# Mutants of a nanobody designed against a cystatin domain-containing protein

Target, a cystatin domain-containing protein from Eggerthellaceae: MLGTWEIAKMKKSSLPEKVASGFSEATKNLKGAKYRPVLYCGKQIVAGTNHMIICKQTLSDREGTEHVVAMMLHQPLPKQGKKWEIVSITPIV

Starting nanobody (numbered sequentially, not by an antibody scheme): QLQLVESGGGLVQAGGSMRLSCAASRNTTYVYRGWHRQAPGKQRELVAKIQFSRTYYADSVKGRFTISRDNTKNTVYLQMNSLKVEDTAVYYCAAQLVEDLRSYWGQGTQVTVSS

In silico complex, binder last:
Amino acid sequence: MLGTWEIAKMKKSSLPEKVASGFSEATKNLKGAKYRPVLYCGKQIVAGTNHMIICKQTLSDREGTEHVVAMMLHQPLPKQGKKWEIVSITPIV
Amino acid sequence: QLQLVESGGGLVQAGGSMRLSCAASRNTTYVYRGWHRQAPGKQRELVAKIQFSRTYYADSVKGRFTISRDNTKNTVYLQMNSLKVEDTAVYYCAAQLVEDLRSYWGQGTQVTVSS
């Protein structure tokens, strides 16, 4: 079942509390880069919930190269017993 | 930066099976790893990919092809069953690293399905 995107107000840069926790869990073991959430963009109700988050990406290279990316993060239904997971990372700049 | 080495292609009879392999030179986090194919005179098309923890298949191969990975060998596989003549193409493995914005491609391996 494909749901409509609900766009966040985007008046603040903080993530909703559960999204912040899920973001930390989903990103803690990534190799090659670190991600800092910058803007919570909205959510889409599916089987679970997809969240769209603009992030600053910092590469693990010597220069600390930075990019801006869009991350889609999936919050599973409680009954699935699954962890929060990254669905996609899309480069912006 | 990233080298992808394909193996396993060749000639097979319709109805047969074949497994393609793609070894990657770096043990890192990937946005995706997958397979595309290009038949003569046609555009390159996605066959299957693993994007993070999700798998995606072209409709034409669902139920017949299976993508899998072995992280200990840093290798992705495409198991192709019930092959049809229309599966004849050059198959390319592809990958995108978390740490850059480029897609990397293997050299391609020919798969030919004869009737």
């Amino acid at each position: 079942m494909l749901g409509t995107w609900e766009i966040a107000k985007m008046k603040k840069s903080s993530l909703p509390e559960k999204v912040a926790s899920g973001f930390s869990e989903a990103t803690k073991n990534l190799k090659g880069a670190k991600y800092r959430p910058v803007l919570y963009c909205g959510k889409q109700i599916v089987a679970g919930t997809n969240h769209m988050i603009i992030c600053k990406q910092t590469l693990s290279d010597r220069e600390g190269t930075e990019h801006v990316v869009a991350m889609m993060l999936h919050q599973p239904l409680p009954k699935q017993g699954k962890k929060w997971e990254i669905v996609s990372i899309t480069p912006i700049v | 930066q990233l080298q992808l080495v394909e193996s396993g292609g060749g000639l097979v009879q319709a109805g047969g099976s074949m497994r393609l392999s793609c070894a990657a030179s770096r043990n890192t986090t990937y946005v995706y790893r997958g397979w595309h194919r290009q038949a003569p005179g046609k555009q390159r098309e996605l066959v299957a990919k693993i994007q993070f923890s999700r798998t995606y298949y072209a409709d034409s191969v669902k139920g017949r092809f299976t993508i899998s990975r072995d992280n200990t060998k840093n290798t992705v596989y495409l198991q192709m069953n019930s092959l049809k003549v229309e599966d004849t193409a050059v198959y390319y493995c592809a990958a995108q690293l978390v740490e850059d914005l480029r897609s990397y491609w293997g050299q391609g391996t020919q798969v030919t399905v004869s009737s």

All structures and binding outcomes below were predicted from models of the interface, and none was measured.

1. The first mutant, F52Y+S53N, altered CDR2, where F52 lay against target strand residues I86, V87, S88 and I89, and S53 hydrogen-bonded to target E85. Compared with the parent sequence (the best design so far, here the starting one), it showed a large loss of predicted affinity. No reliable binding pose emerged. The added hydroxyl may have suited the largely nonpolar strand poorly, or the longer asparagine may have disturbed the hydrogen bond, but this mutant could not separate the two.

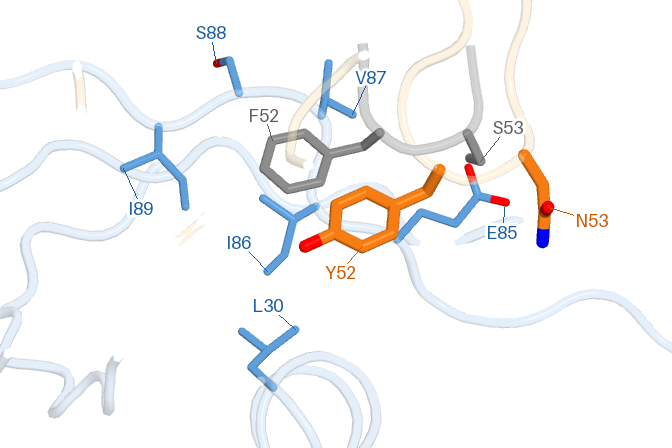
F52Y+S53N beside target L30 and E85 to I89, with old side chains in gray, new ones in orange and target residues in blue. Each close-up shows one of several predicted models, with close polar atoms joined by dashes; the text goes by what most predictions agree on, which may be fewer bonds.

2. F52W put a larger, two-ring side chain in place of the phenylalanine that covered target I86 to I89. When modeled, this mutation appeared to impair binding. The mutant could not be placed on the target with confidence, perhaps because the indole did not fit the surface that held a phenyl ring.

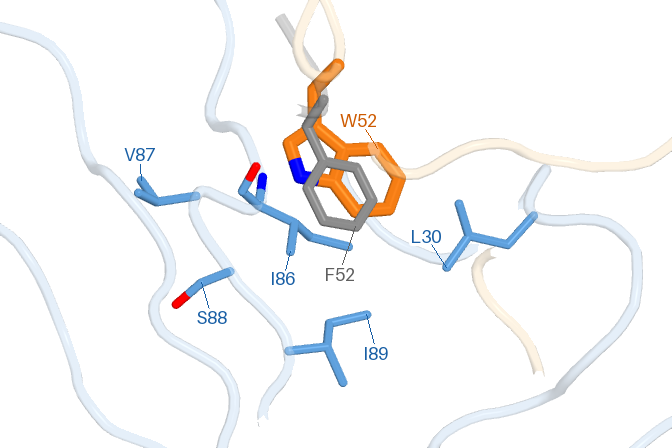
F52W with target L30, I86, V87, S88 and I89.

3. Q96E introduced a negative charge at a CDR3 glutamine that had no stable contact with the target. It likely made the nanobody a looser binder than the parent sequence, according to the prediction. The bound arrangement became uncertain, and direct contacts offered no explanation.

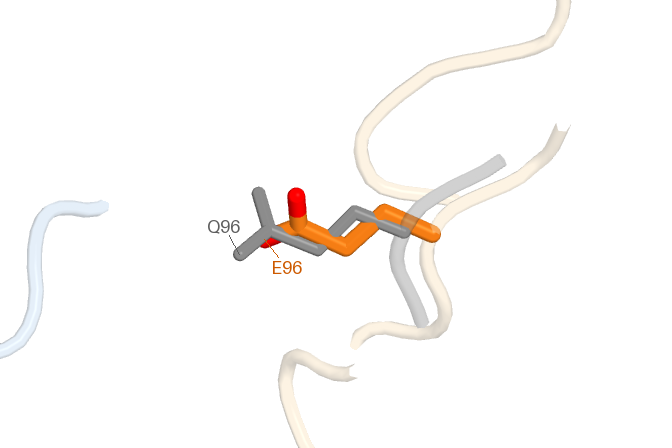
Q96E, with no target residue near enough to be drawn.

4. V31L+L101D enlarged a CDR1 valine that grazed target I89 and put aspartate in place of a CDR3 leucine resting on target P91. With both mutations, affinity was predicted to fall sharply. The model settled on no dependable complex. A carboxylate would be costly to bury against proline, although the extra bulk at binder position 31 may also have contributed.

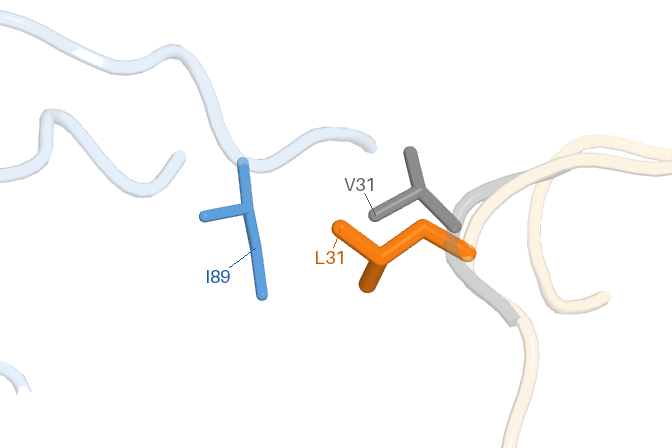
V31L near target I89, with the mutant laid onto the earlier design's pose.

5. T29S removed a methyl group from a CDR1 threonine that touched target loop residue K31 and hydrogen-bonded to its backbone. Under this mutation, computed affinity moved upward, and the mutant became the parent sequence. Binder S29 kept both interactions and also met target L30. The smaller side chain may have let the two loops settle together while preserving the hydroxyl.

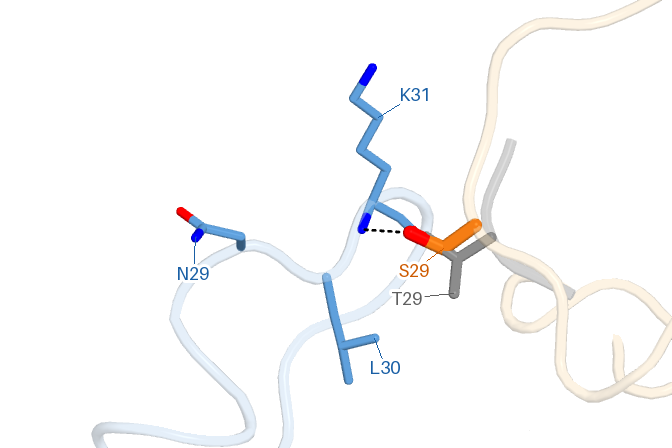
T29S beside target N29, L30 and K31.

6. Q51F replaced a CDR2 glutamine that hydrogen-bonded to the backbone of target V87. Relative to the parent sequence, the mutant showed a large drop in predicted affinity. Its position on the target was unresolved. An exposed strand backbone generally needs a polar partner when it is covered, and a phenyl ring probably added bulk while leaving that need unmet.

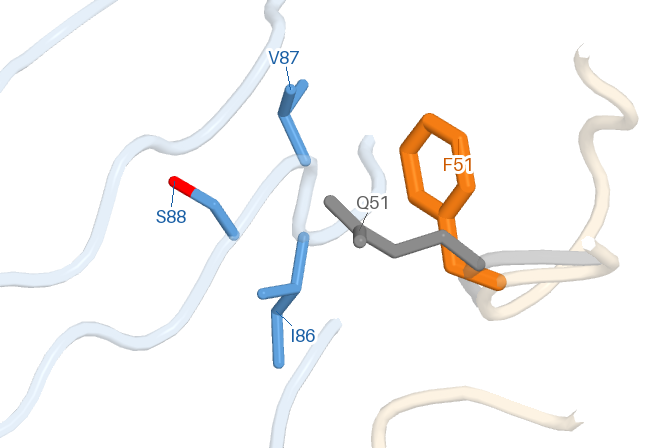
Q51F with target I86, V87 and S88.

7. V98L+L101F enlarged two nonpolar CDR3 residues. In the parent sequence, V98 touched target Y35 and made a backbone hydrogen bond to target Q57, while L101 lay on target I89 and P91. In the model, the pair appeared to enhance binding greatly, and both mutations were carried forward. Binder L98 kept the valine's interactions and reached target L30 and I89, while binder F101 extended its predecessor's footprint to target V69. Elsewhere, binder N27 gained a hydrogen bond to target K31, and binder E99 shifted from target G32 to L59. Fuller coverage of the target's hydrophobic surface was the likely cause, though neither mutation was tested alone.

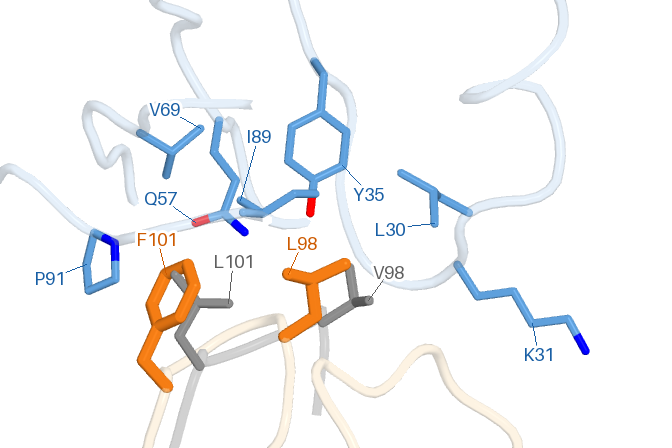
V98L+L101F among target L30, K31, Y35, Q57, V69, I89 and P91.

8. F101I exchanged the ring that spanned target V69, I89 and P91 for a branched aliphatic side chain. This was predicted to make the nanobody a much looser binder than the parent sequence. Binder I101 reached only target P91. Binder L98 also lost target I89, binder N27 lost its hydrogen bond to target K31, and binder E99 moved from target L59 back to G32. The reversal suggested that the ring had helped to seat the wider interface, which hydrophobicity alone did not achieve.

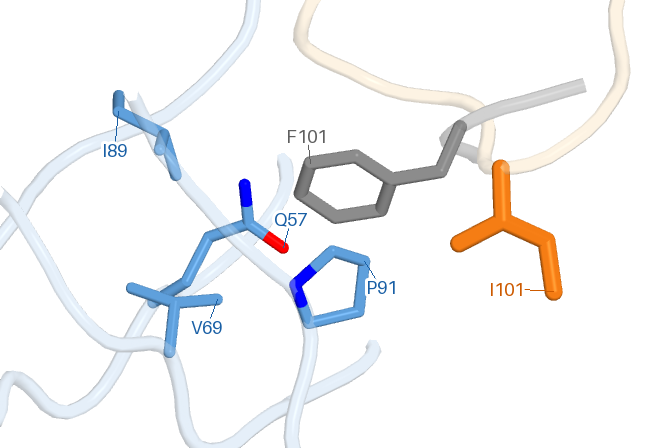
F101I with target Q57, V69, I89 and P91.

9. Y30F removed the hydroxyl from a CDR1 tyrosine that made no persistent target contact. With this mutation, affinity was expected to hold roughly steady, and the parent sequence was retained. Binder F30 likewise did not engage the target. Binder N27 gained packing against target K31, whereas binder F52 lost target V87 and binder E99 lost target L59. The hydroxyl seemed to matter little.

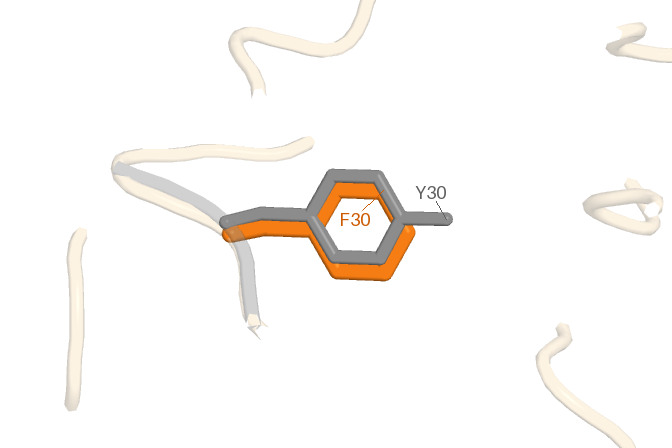
Y30F, with no target residue within drawing distance.

10. N27R placed a long, positively charged side chain where a CDR1 asparagine had hydrogen-bonded to target K31. Under N27R, modeled affinity moved steeply downward. Binder R27 found no lasting partner, binder L98 lost target Y35 and I89, and binder E99 lost target L59. Repulsion from the target lysine, or simply the length of arginine, may have shifted the nanobody enough to loosen CDR3 as well.

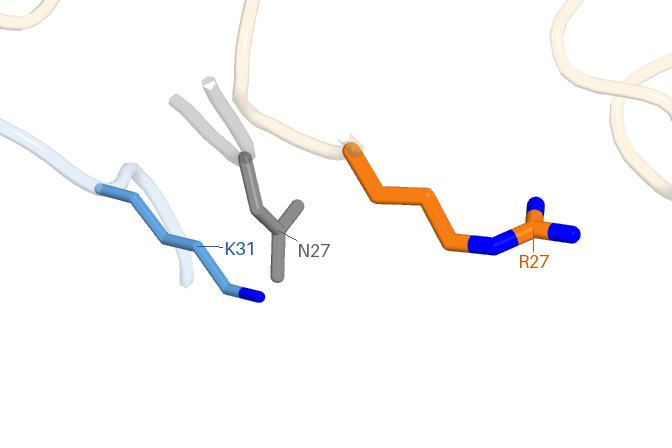
N27R beside target K31.

11. N27R+F101L changed both the asparagine bonded to target K31 and the phenylalanine lying over target V69, I89 and P91. Against the parent sequence, this mutant showed a severe loss of computed affinity. No trustworthy pose was obtained. Because N27R alone had caused a large predicted loss, the cost of returning to leucine at binder position 101 could not be judged.

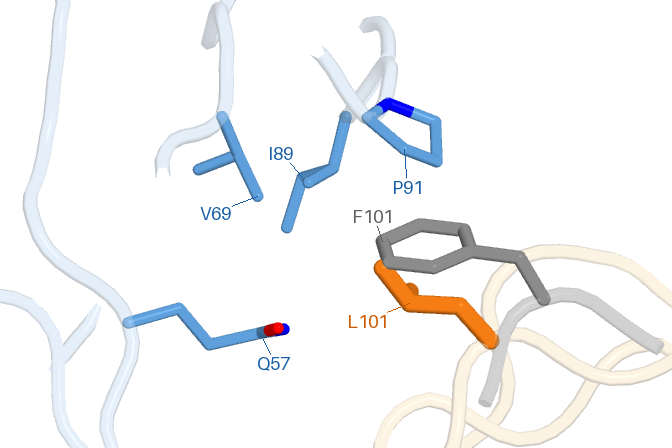
The F101L mutation of this pair, with target Q57, V69, I89 and P91.

12. F52W+R54M altered the CDR2 ring on target I86 to I89, together with an arginine that formed a salt bridge with target E85 and leaned on target V87. As modeled, the combination appeared to impair binding severely. The geometry was too uncertain for contacts to be assigned. F52W had been unfavorable in the starting sequence, and methionine could not form the salt bridge, so both mutations plausibly contributed.

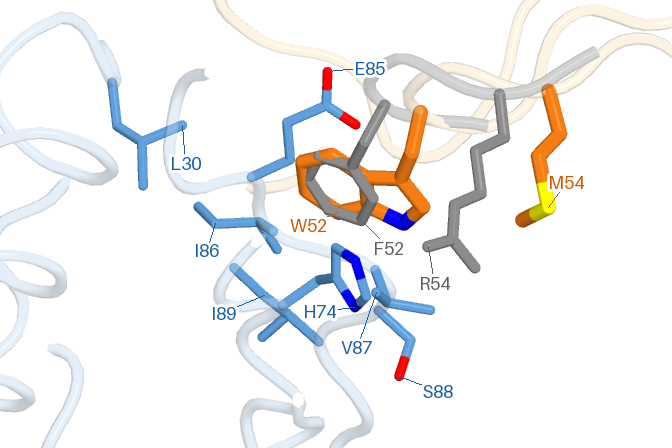
F52W+R54M with target L30, H74 and E85 to I89.

13. R54S shortened the same arginine, the partner of target E85 and V87, to a small neutral residue. The prediction made this mutant a looser binder than the parent sequence. Binder S54 had no consistent contact with the target. Serine presumably lacked both the charge to pair with the glutamate and the length to reach the valine.

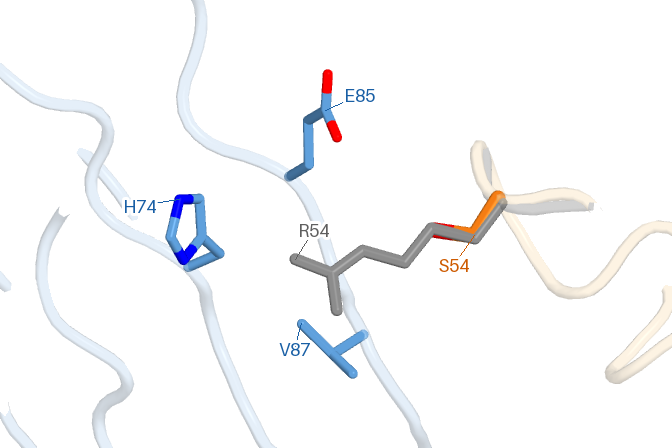
R54S with target H74, E85 and V87.

14. L98W introduced an indole at the CDR3 leucine that sat among target L30, Y35 and I89 and made a backbone hydrogen bond to target Q57. With tryptophan there, affinity was predicted to fall greatly. The model gave no convincing bound arrangement. The site had accommodated valine and leucine, so tryptophan probably exceeded the available space.

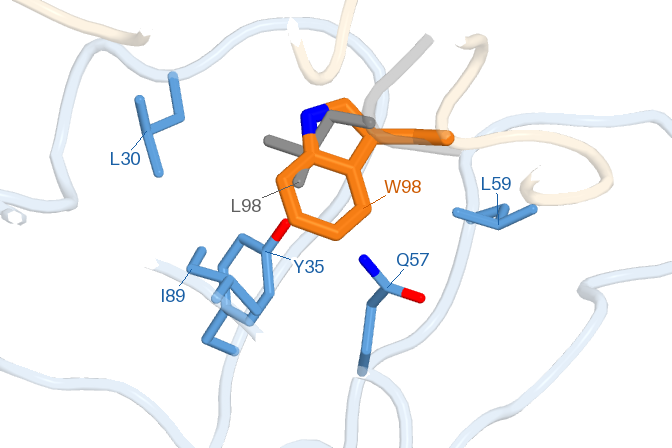
L98W among target L30, Y35, Q57, L59 and I89.

15. F52Y, this time alone, added a hydroxyl to the ring lying along target I86 to I89. It likely made the nanobody a far looser binder than the parent sequence, by the model's estimate. No pose could be assigned reliably. This suggested that F52Y could have accounted for the first mutant's result, leaving the effect of S53N unknown. With tyrosine and tryptophan both disfavored, the site seemed to suit a compact ring without a polar group.

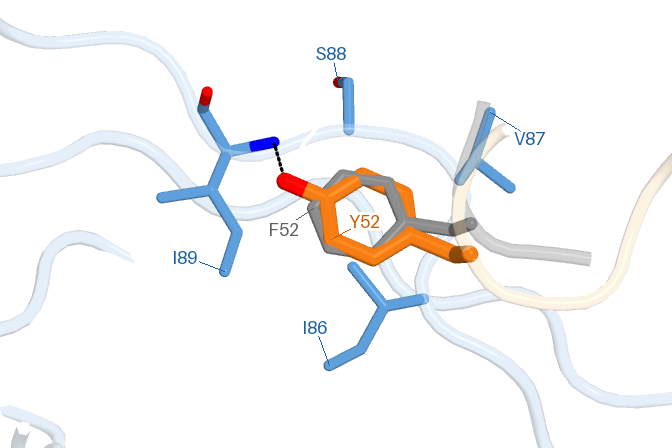
F52Y with target I86, V87, S88 and I89.

16. V31Y+E99G enlarged the CDR1 valine that skimmed target I89 and removed the CDR3 side chain that rested on target L59. Under these mutations, predicted affinity moved far downward. Binder Y31 packed against target I89, while binder G99 only brushed target Q57, L59 and H67. Binder L98 lost target I89, and binder F101 lost target V69. The tyrosine may have displaced the leucine from their shared partner, or glycine may have made CDR3 too flexible. In either case, the new contact came with the loss of established ones.

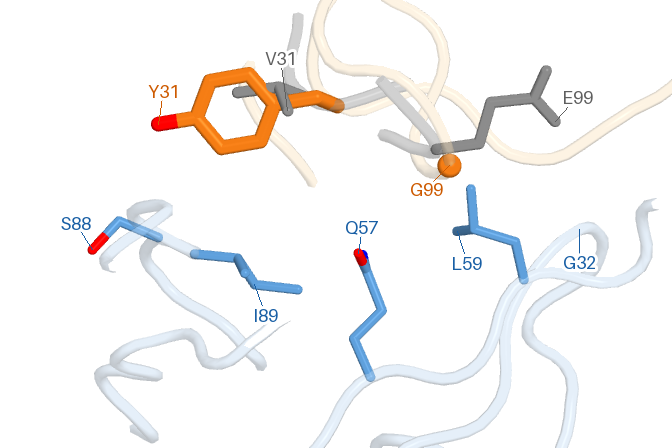
V31Y+E99G with target G32, Q57, L59, S88 and I89.

17. S103T added a methyl group to a CDR3 serine with no sustained target contact. When modeled, it appeared to enhance binding over the parent sequence, and it was kept. Binder T103 made no sustained contact either, so the contacts did not explain the gain. A β-branched residue may have steadied the base of the loop, but this remained conjecture.

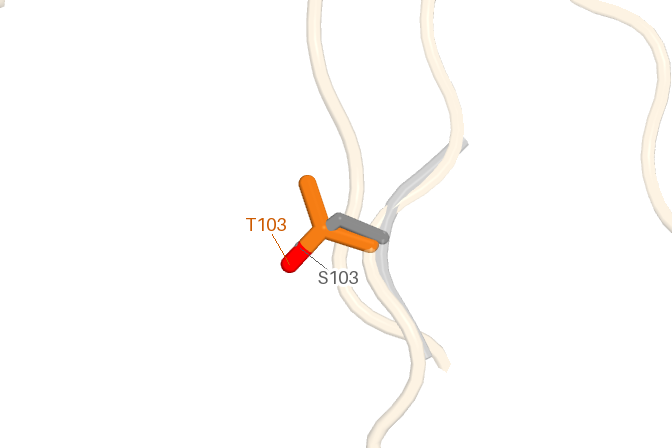
S103T, with no target residue close enough to be shown.

The best design carried T29S+V98L+L101F+S103T. Its interface was modeled with confidence, and it was predicted to bind far better than the starting nanobody.

Final sequence: QLQLVESGGGLVQAGGSMRLSCAASRNTSYVYRGWHRQAPGKQRELVAKIQFSRTYYADSVKGRFTISRDNTKNTVYLQMNSLKVEDTAVYYCAAQLLEDFRTYWGQGTQVTVSS

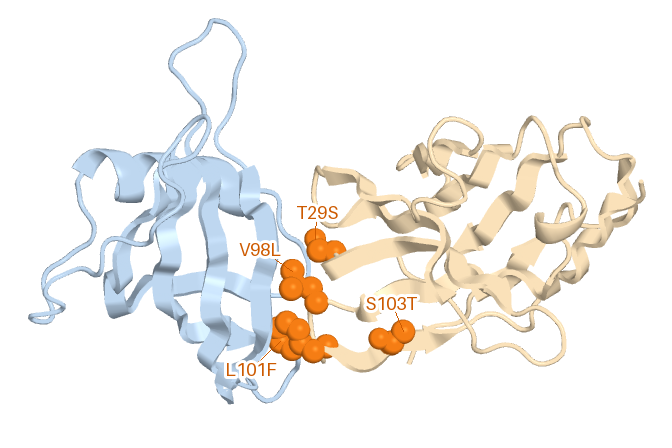
The whole final complex, with the target in pale blue, the binder in pale orange and the side chains that differ from the start as orange spheres.

Overall, the predictions favored a binder that covered the target's nonpolar surface with closely fitted side chains. In CDR3, this meant leucine at position 98 against target L30, Y35 and I89, and phenylalanine at position 101 across target V69, I89 and P91. In CDR2, it meant phenylalanine at position 52 along target I86 to I89.

Around this core, the predictions favored matched polar partners: binder Q51 for the backbone of target V87, the long, positive binder R54 for target E85, and the small, neutral binder N27 and S29 for the target loop at K31. Binder S53 on target E85 and binder E99 on target L59 were retained, although neither was varied alone. Threonine was preferred to serine at binder position 103 without engaging the target.

The models disfavored larger or more polar rings at binder position 52, tryptophan at 98, isoleucine at 101, phenylalanine at 51, serine at 54, arginine at 27 and glutamate at 96. Bulkier residues at binder position 31, glycine at 99 and aspartate at 101 also appeared best avoided, with less certainty because each was seen only in a double mutant.